# Reshaping a nanobody against a host attachment protein

A tryptophan stood out in the binding site on the target, a host attachment protein from the Patescibacteria group. Its broad ring projected from a helix, surrounded by side chains of the starting nanobody.

Target sequence: MKIPEPLHSYDKATLLVMTDSEHAKPFLLKDRDITPLEEINIDFPPKDNEDWREADTMTPGGIHSAHTEEKLDTEKVRRFSQMLANMLQTLLQDGVYEELILTVPHEHVNEFVEALHNDVRARLTMTIPKLLTKEPLLEILERVQKEA

Starting nanobody: QVQLVESGGGSVQAGGSLRLSCAASGQTSNIVMMGWFRQAPGKEREGVAALDIILDRTYYADSVKGRFTVSLDNAKNTVYLQMNSLKPEDTALYYCAALGLTLTETRTFKLYSYWGQGTQVTVSA

Predicted structure:
Amino acid sequence: MKIPEPLHSYDKATLLVMTDSEHAKPFLLKDRDITPLEEINIDFPPKDNEDWREADTMTPGGIHSAHTEEKLDTEKVRRFSQMLANMLQTLLQDGVYEELILTVPHEHVNEFVEALHNDVRARLTMTIPKLLTKEPLLEILERVQKEA
Amino acid sequence: QVQLVESGGGSVQAGGSLRLSCAASGQTSNIVMMGWFRQAPGKEREGVAALDIILDRTYYADSVKGRFTVSLDNAKNTVYLQMNSLKPEDTALYYCAALGLTLTETRTFKLYSYWGQGTQVTVSA
Repeated sequence: MKIPEPLHSYDKATLLVMTDSEHAKPFLLKDRDITPLEEINIDFPPKDNEDWREADTMTPGGIHSAHTEEKLDTEKVRRFSQMLANMLQTLLQDGVYEELILTVPHEHVNEFVEALHNDVRARLTMTIPKLLTKEPLLEILERVQKEA
Repeated sequence: QVQLVESGGGSVQAGGSLRLSCAASGQTSNIVMMGWFRQAPGKEREGVAALDIILDRTYYADSVKGRFTVSLDNAKNTVYLQMNSLKPEDTALYYCAALGLTLTETRTFKLYSYWGQGTQVTVSA
């Protein structure tokens, strides 16, 4: 897929990551090439993972309250923000990208940014506090380049 | 590319205690869950205890609740299973397991399970 004119090209490999706080859609931008990476959608507990299927018979060892949706959402966001941070660190160490652009819903932006490793955070050039995971990619790129 | 090494197994009489250890090495920053599984002869492998490392939450099989405690020493990358009030039915080969994010050759992340070699626990009547 190509970045069309009049949008600018990317001299540095730039990873554009859009998240809804439970899933992430990463796109690598280099020159005029857009390379989608596999969507990140990892459920916990991993009941679909064959090796950990037997863990289905285990229950929380302490008071694990799920009485409010807010507490469950908070735990999901904390887990996913840490997993995403680790994945972004691994990609950086592997030389996949040089710069990072992150979009995340406004209510969670601080948690996702705070979870990033210092080396990854140093590469973060833009944070968009909006839920953009369902918008067309070219509309997102127009938004990114207009706000730069 | 996580390696797990168990230790601490052995023989004990009913009512006794044992402490299992599992040292993790390699890409340990990508581990999201660690746990203990066991398999007795002629039975299917079952989950015993697990630790969600991110949320610091513990999980136990009903058969071991109140008797076993799982814990983590982050500084040593070591998970422990403290087993108290042991019963003959706890006799099994105990495996340490870790669930980690692994970057594939196609630069995709997948959750992979890593397993230790197992350590035998034998509880005599």

None of these binders was made or tested, so all structures and outcomes are computed predictions. Numbering is sequential along each chain and follows no antibody scheme. Every replacement was in the binder.

## Trial 1: A to V at position 98

A98, in the binder's CDR3 loop, only grazed that tryptophan, target W52. With valine introduced, the predicted verdict for binding was improvement, and V98 was carried forward.

V98 still only grazed W52, but binder L99 gained contact with target F44, and binder L101 with target I42. Hydrogen bonds to target T59 and E38 were lost. Valine may have helped indirectly, by settling the loop.

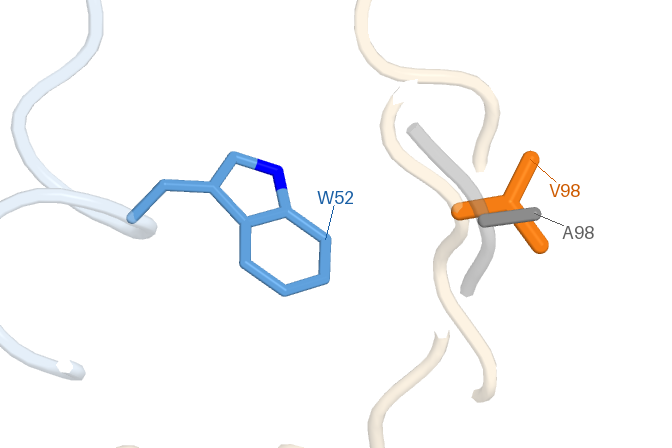
A to V at position 98 beside target W52, with the old side chain gray, the new one orange and the target blue. Dashes in these pictures mark polar contacts in a single prediction; the description keeps to bonds found in a majority of the models.

## Trial 2: L to P at position 99

L99 in CDR3 nestled among target F44, P46 and W52. With proline, modelled target engagement fell far below that of the best design so far.

The variant could not be placed reliably, and L99 stayed. Proline has less reach and restricts the backbone, so it probably fitted this nonpolar patch poorly.

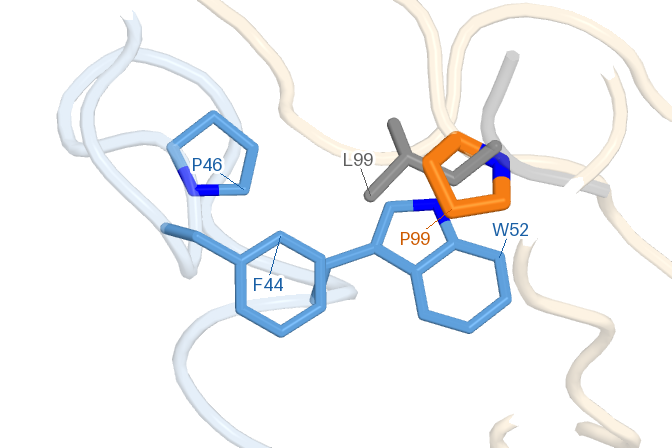
L to P at position 99, overlaid on the earlier pose near target F44, P46 and W52.

## Trial 3: G to F at position 35 and F to V at position 109

G35 in CDR1 brushed target W52, while F109 in CDR3 rested against target M87, T90 and L91. The double variant was predicted to bind far worse and was dropped.

No dependable complex emerged. Crowding near W52 and lost aromatic packing were both plausible causes, but could not be separated.

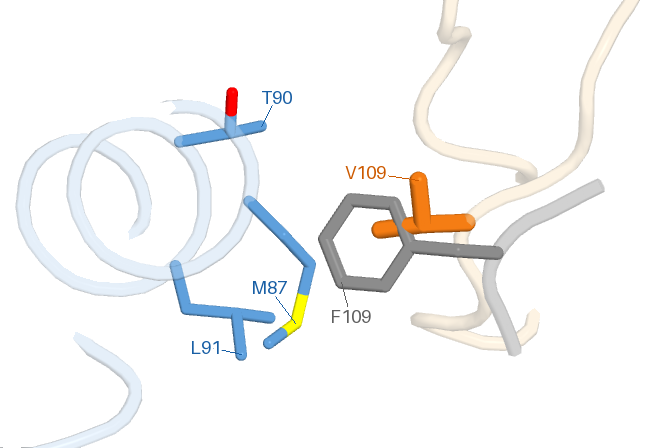
F to V at position 109, with target M87, T90 and L91.

## Trial 4: T to N at position 58 and L to F at position 99

T58 in CDR2 shared a backbone hydrogen bond with target G61, and binder L99 touched target F44, P46 and W52. With asparagine and phenylalanine, the design was a much weaker predicted binder, and neither was kept.

Its position on the target was uncertain. A rigid ring may not have suited leucine's space, though N58 could also have contributed.

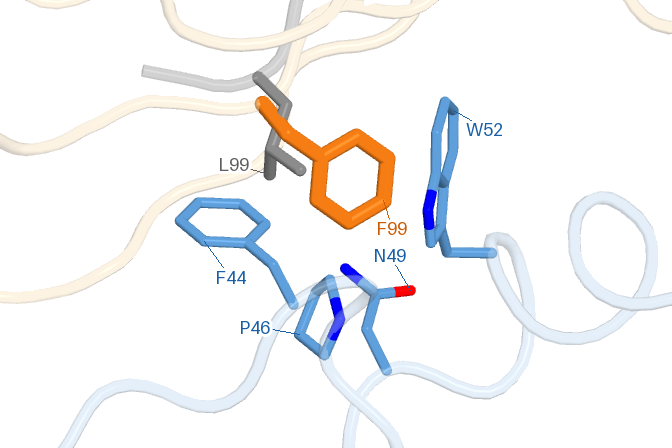
L to F at position 99, with target F44, P46, N49 and W52.

## Trial 5: L to W at position 55

L55 in CDR2 lay along target E75, R78 and R79. When tryptophan went in, predicted affinity fell sharply, so leucine remained.

No trustworthy pose was found. The nonpolar stems of these charged helix residues may have accommodated leucine more easily than a bulky double ring.

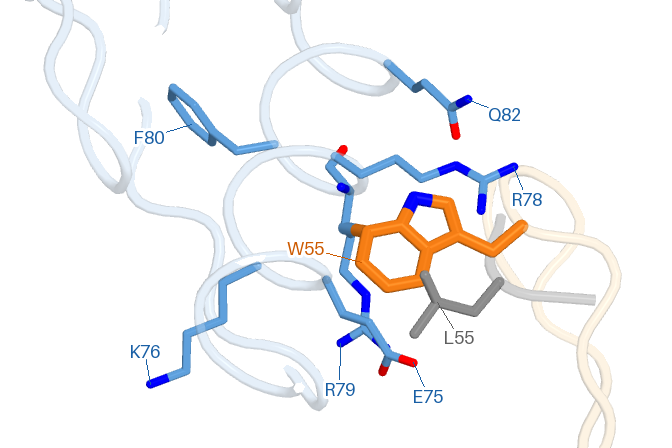
L to W at position 55, near target E75, R78, R79 and Q82.

## Trial 6: Y to V at position 59

Y59 in CDR2 leaned on target M58 and P60. The valine replacement was computed to be beneficial and joined V98 in the best design so far.

V59 touched target M58 and T59. Valine favors an extended backbone, which may have supported the neighboring backbone hydrogen bonds to this target loop.

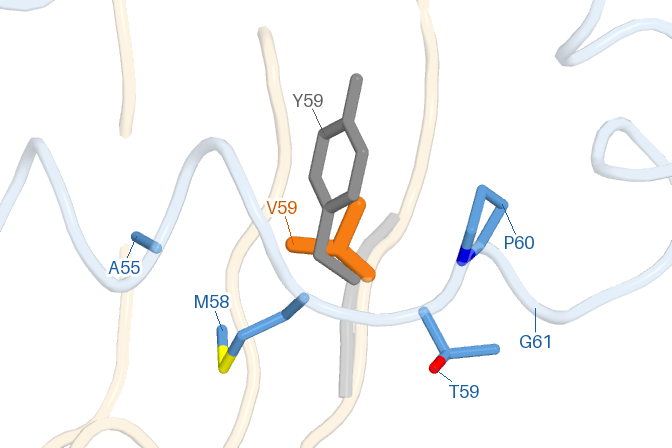
Y to V at position 59, near target M58, T59, P60 and G61.

## Trial 7: D to Q at position 56 and L to Y at position 99

D56 in CDR2 made no lasting target contact, whereas binder L99 met target F44, P46 and W52. With glutamine and tyrosine introduced, the predicted verdict was severe impairment, and both were discarded.

The binding arrangement was unresolved. Tyrosine may have been too bulky for leucine's niche, although its effect was not isolated.

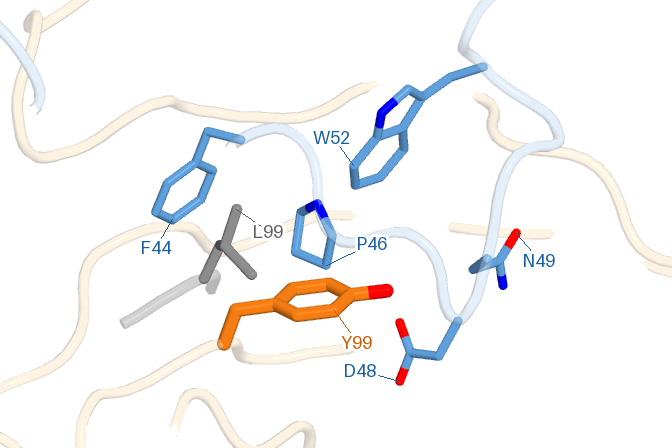
L to Y at position 99, near target F44, P46, N49 and W52.

## Trial 8: L to G at position 111

L111 in CDR3 sat against target I42 and P46. Glycine greatly reduced modelled engagement relative to the best design so far and was rejected.

The variant had no convincing pose. Removing the side chain probably sacrificed hydrophobic contact and loosened the loop.

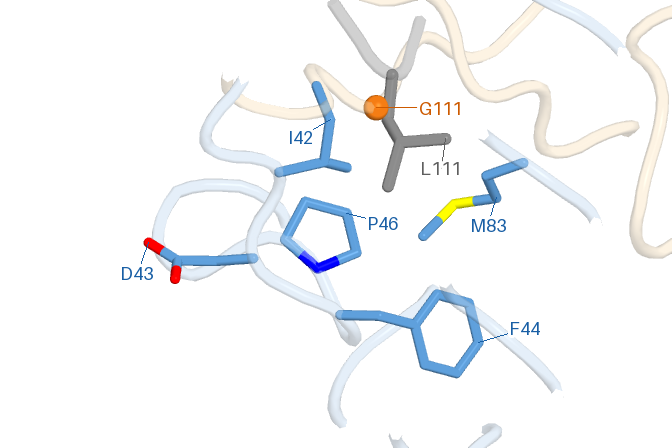
L to G at position 111, overlaid on the earlier pose near target I42, F44 and P46.

## Trial 9: I to S at position 54

I54 in CDR2 pressed against target R78, R79 and Q82. The serine variant was expected to bind far worse, so isoleucine stayed.

New contacts could not be assigned reliably. Small, polar serine presumably could not cover the stems of those long side chains.

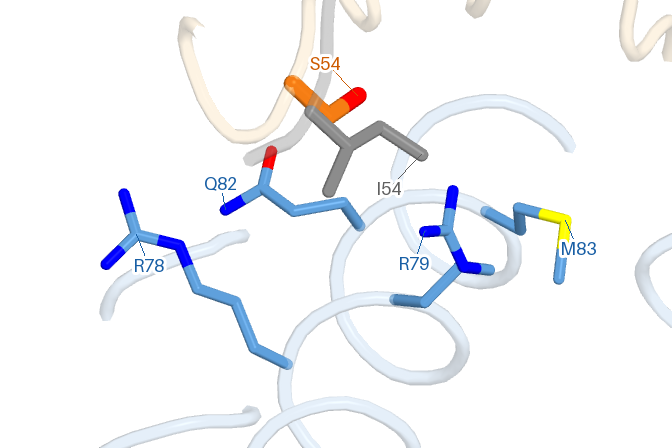
I to S at position 54, overlaid on the earlier pose near target R78, R79 and Q82.

## Trial 10: L to R at position 99 and K to Y at position 110

Binder L99 occupied the patch formed by target F44, P46 and W52, while K110 in CDR3 skimmed target I42. Arginine and tyrosine together made a far weaker predicted binder and were set aside.

No clear placement emerged. Burying a charge among nonpolar rings was a likely cost, though Y110 may have shared the blame.

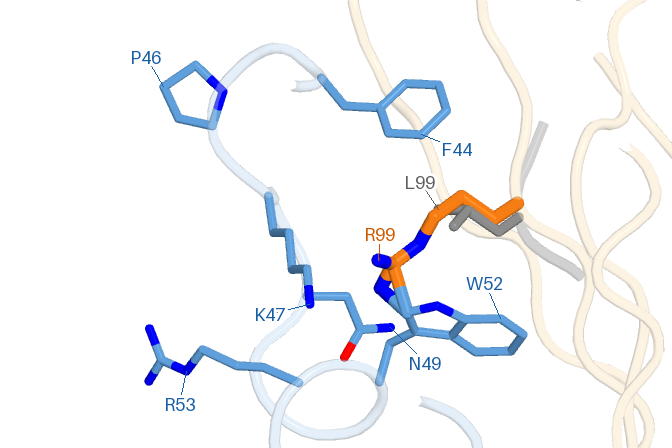
L to R at position 99, near target F44, P46, W52 and R53.

## Trial 11: A to L at position 97

A97, at the base of CDR3, lay against target W52. When leucine took its place, computed affinity dropped steeply, and alanine was retained.

L97 still touched W52, and binder T108 regained a hydrogen bond to target E38. However, binder R45 lost its salt bridge to target D51, and hydrogen bonds from the binder's backbone to target E54 and G61 disappeared. The extra bulk probably shifted the binder.

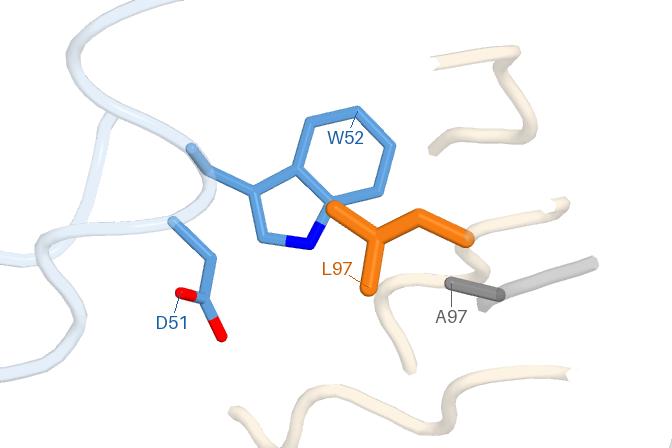
A to L at position 97, with target D51 and W52.

## Trial 12: A to Y at position 97

Tyrosine next replaced the same alanine beside target W52. The predicted verdict was strongly detrimental, and A97 stayed.

Y97 contacted W52, but binder F37 moved from target D51 and W52 to A55, and binder G47 lost its hydrogen bond to target E54. A new salt bridge to E54 and contact with target M83 apparently did not compensate. Again, a larger residue seemed to displace the framework.

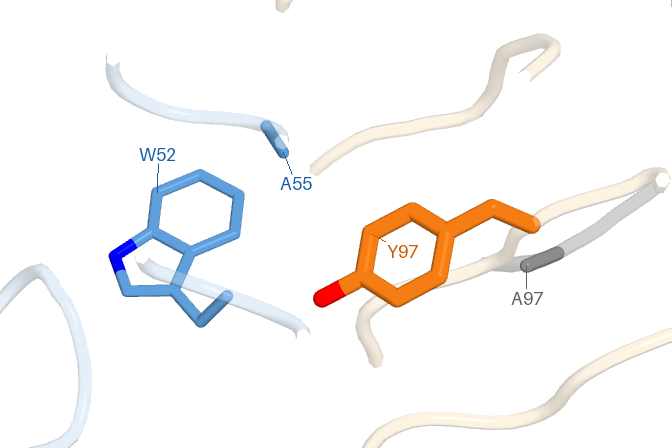
A to Y at position 97, with target W52 and A55.

## Trial 13: S to T at position 29 and N to L at position 30

In CDR1, S29 lightly touched target N86 and Q89, and N30 hydrogen-bonded to target T90. With threonine and leucine introduced, the prediction was improved binding, and both were carried forward.

T29 rested on target N86 and took over the bond to T90, while L30 covered target M83 and N86. Binder L101 and L103 lost contact with target I42 and T90, respectively. The pair probably added nonpolar contact while preserving a polar anchor, but neither replacement could be credited alone.

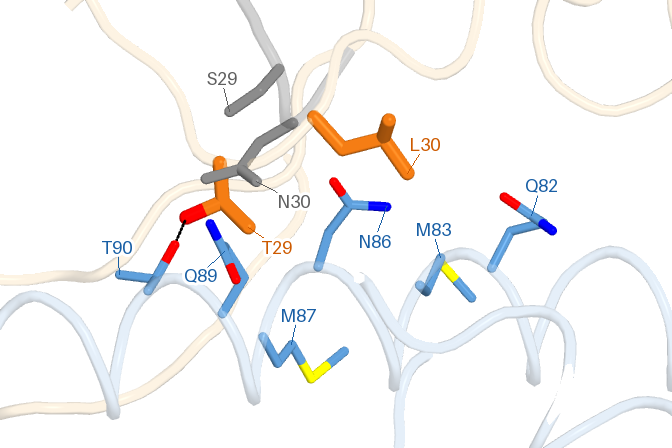
S to T at position 29 and N to L at position 30, near target M83, N86, Q89 and T90.

## Trial 14: L to S at position 99

Binder L99 still bridged target F44, P46 and W52. With serine, modelled engagement was far below that of the best design so far, so leucine was kept.

No reliable pose resulted. Given the earlier variants, this patch appeared to need both leucine's shape and its nonpolar character.

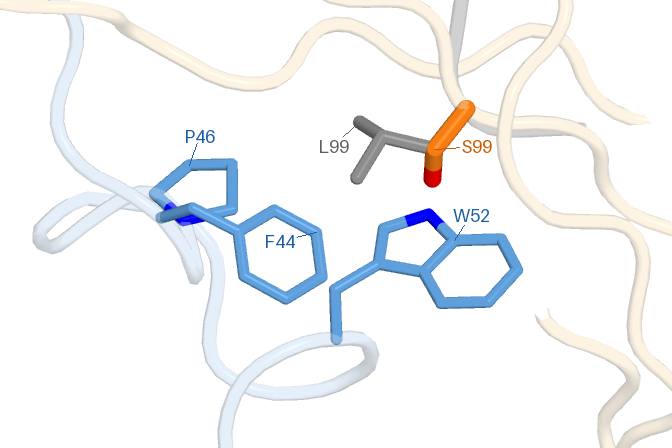
L to S at position 99, overlaid on the earlier pose near target F44, P46 and W52.

## Trial 15: T to S at position 58 and R to K at position 107

Binder T58 bonded backbone to backbone with target G61, and R107 in CDR3 formed a salt bridge with target D94. The serine and lysine variant was predicted to bind worse and was not adopted.

Both interactions survived, and binder L103 regained target T90. Yet binder T29 lost its hold on target N86 and T90, and binder I54 lost target R78. The local contacts did not explain these distant losses.

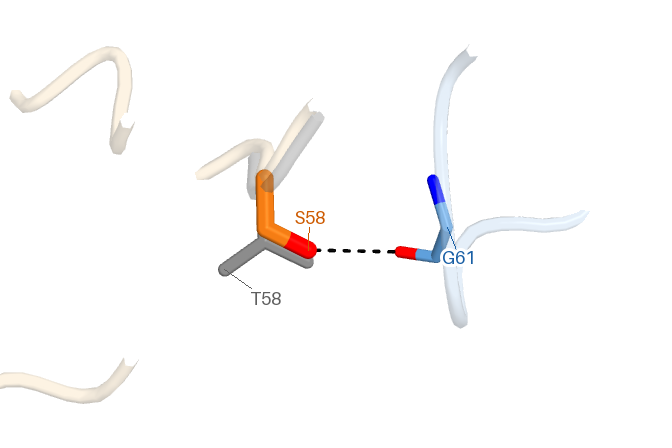
T to S at position 58, with target G61.

## The final design

The best design overall came from trial 13 and carried T29, L30, V59 and V98. It was predicted to bind far better than the starting nanobody, with a confidently modelled interface.

Final sequence: QVQLVESGGGSVQAGGSLRLSCAASGQTTLIVMMGWFRQAPGKEREGVAALDIILDRTVYADSVKGRFTVSLDNAKNTVYLQMNSLKPEDTALYYCAVLGLTLTETRTFKLYSYWGQGTQVTVSA

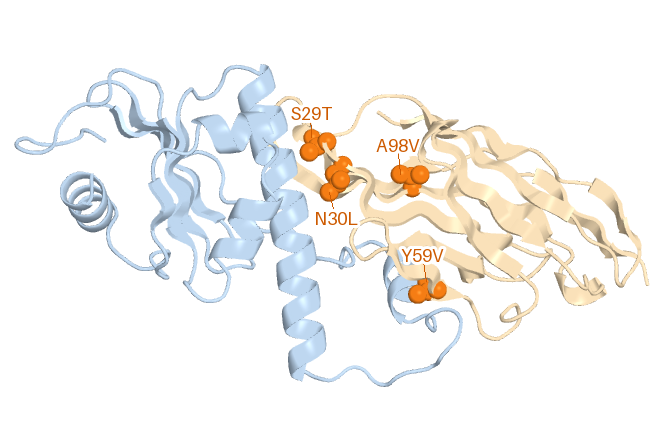
The final complex, with the target pale blue, the binder pale orange and the replaced side chains as orange spheres.

## What this target wants from a binder

Around target W52, the predictions favored a small alanine at binder position 97, valine at 98 and leucine at 99, with binder L111 covering nearby target I42 and P46.

Along the target helix from E75 to D94, they favored aliphatic side chains at binder positions 54 and 55, and threonine paired with leucine at 29 and 30. Binder F109 added aromatic packing there, and binder D52, R57 and R107 supplied salt bridges. Against the target loop from M58 to G61, compact valine was preferred at binder position 59, between backbone hydrogen bonds from binder T58 and Y60.

The predictions argued against enlarging binder residues 55 or 97, stripping down 54 or 111, or exchanging L99. They favored keeping that nonpolar core intact and adjusting the residues around it.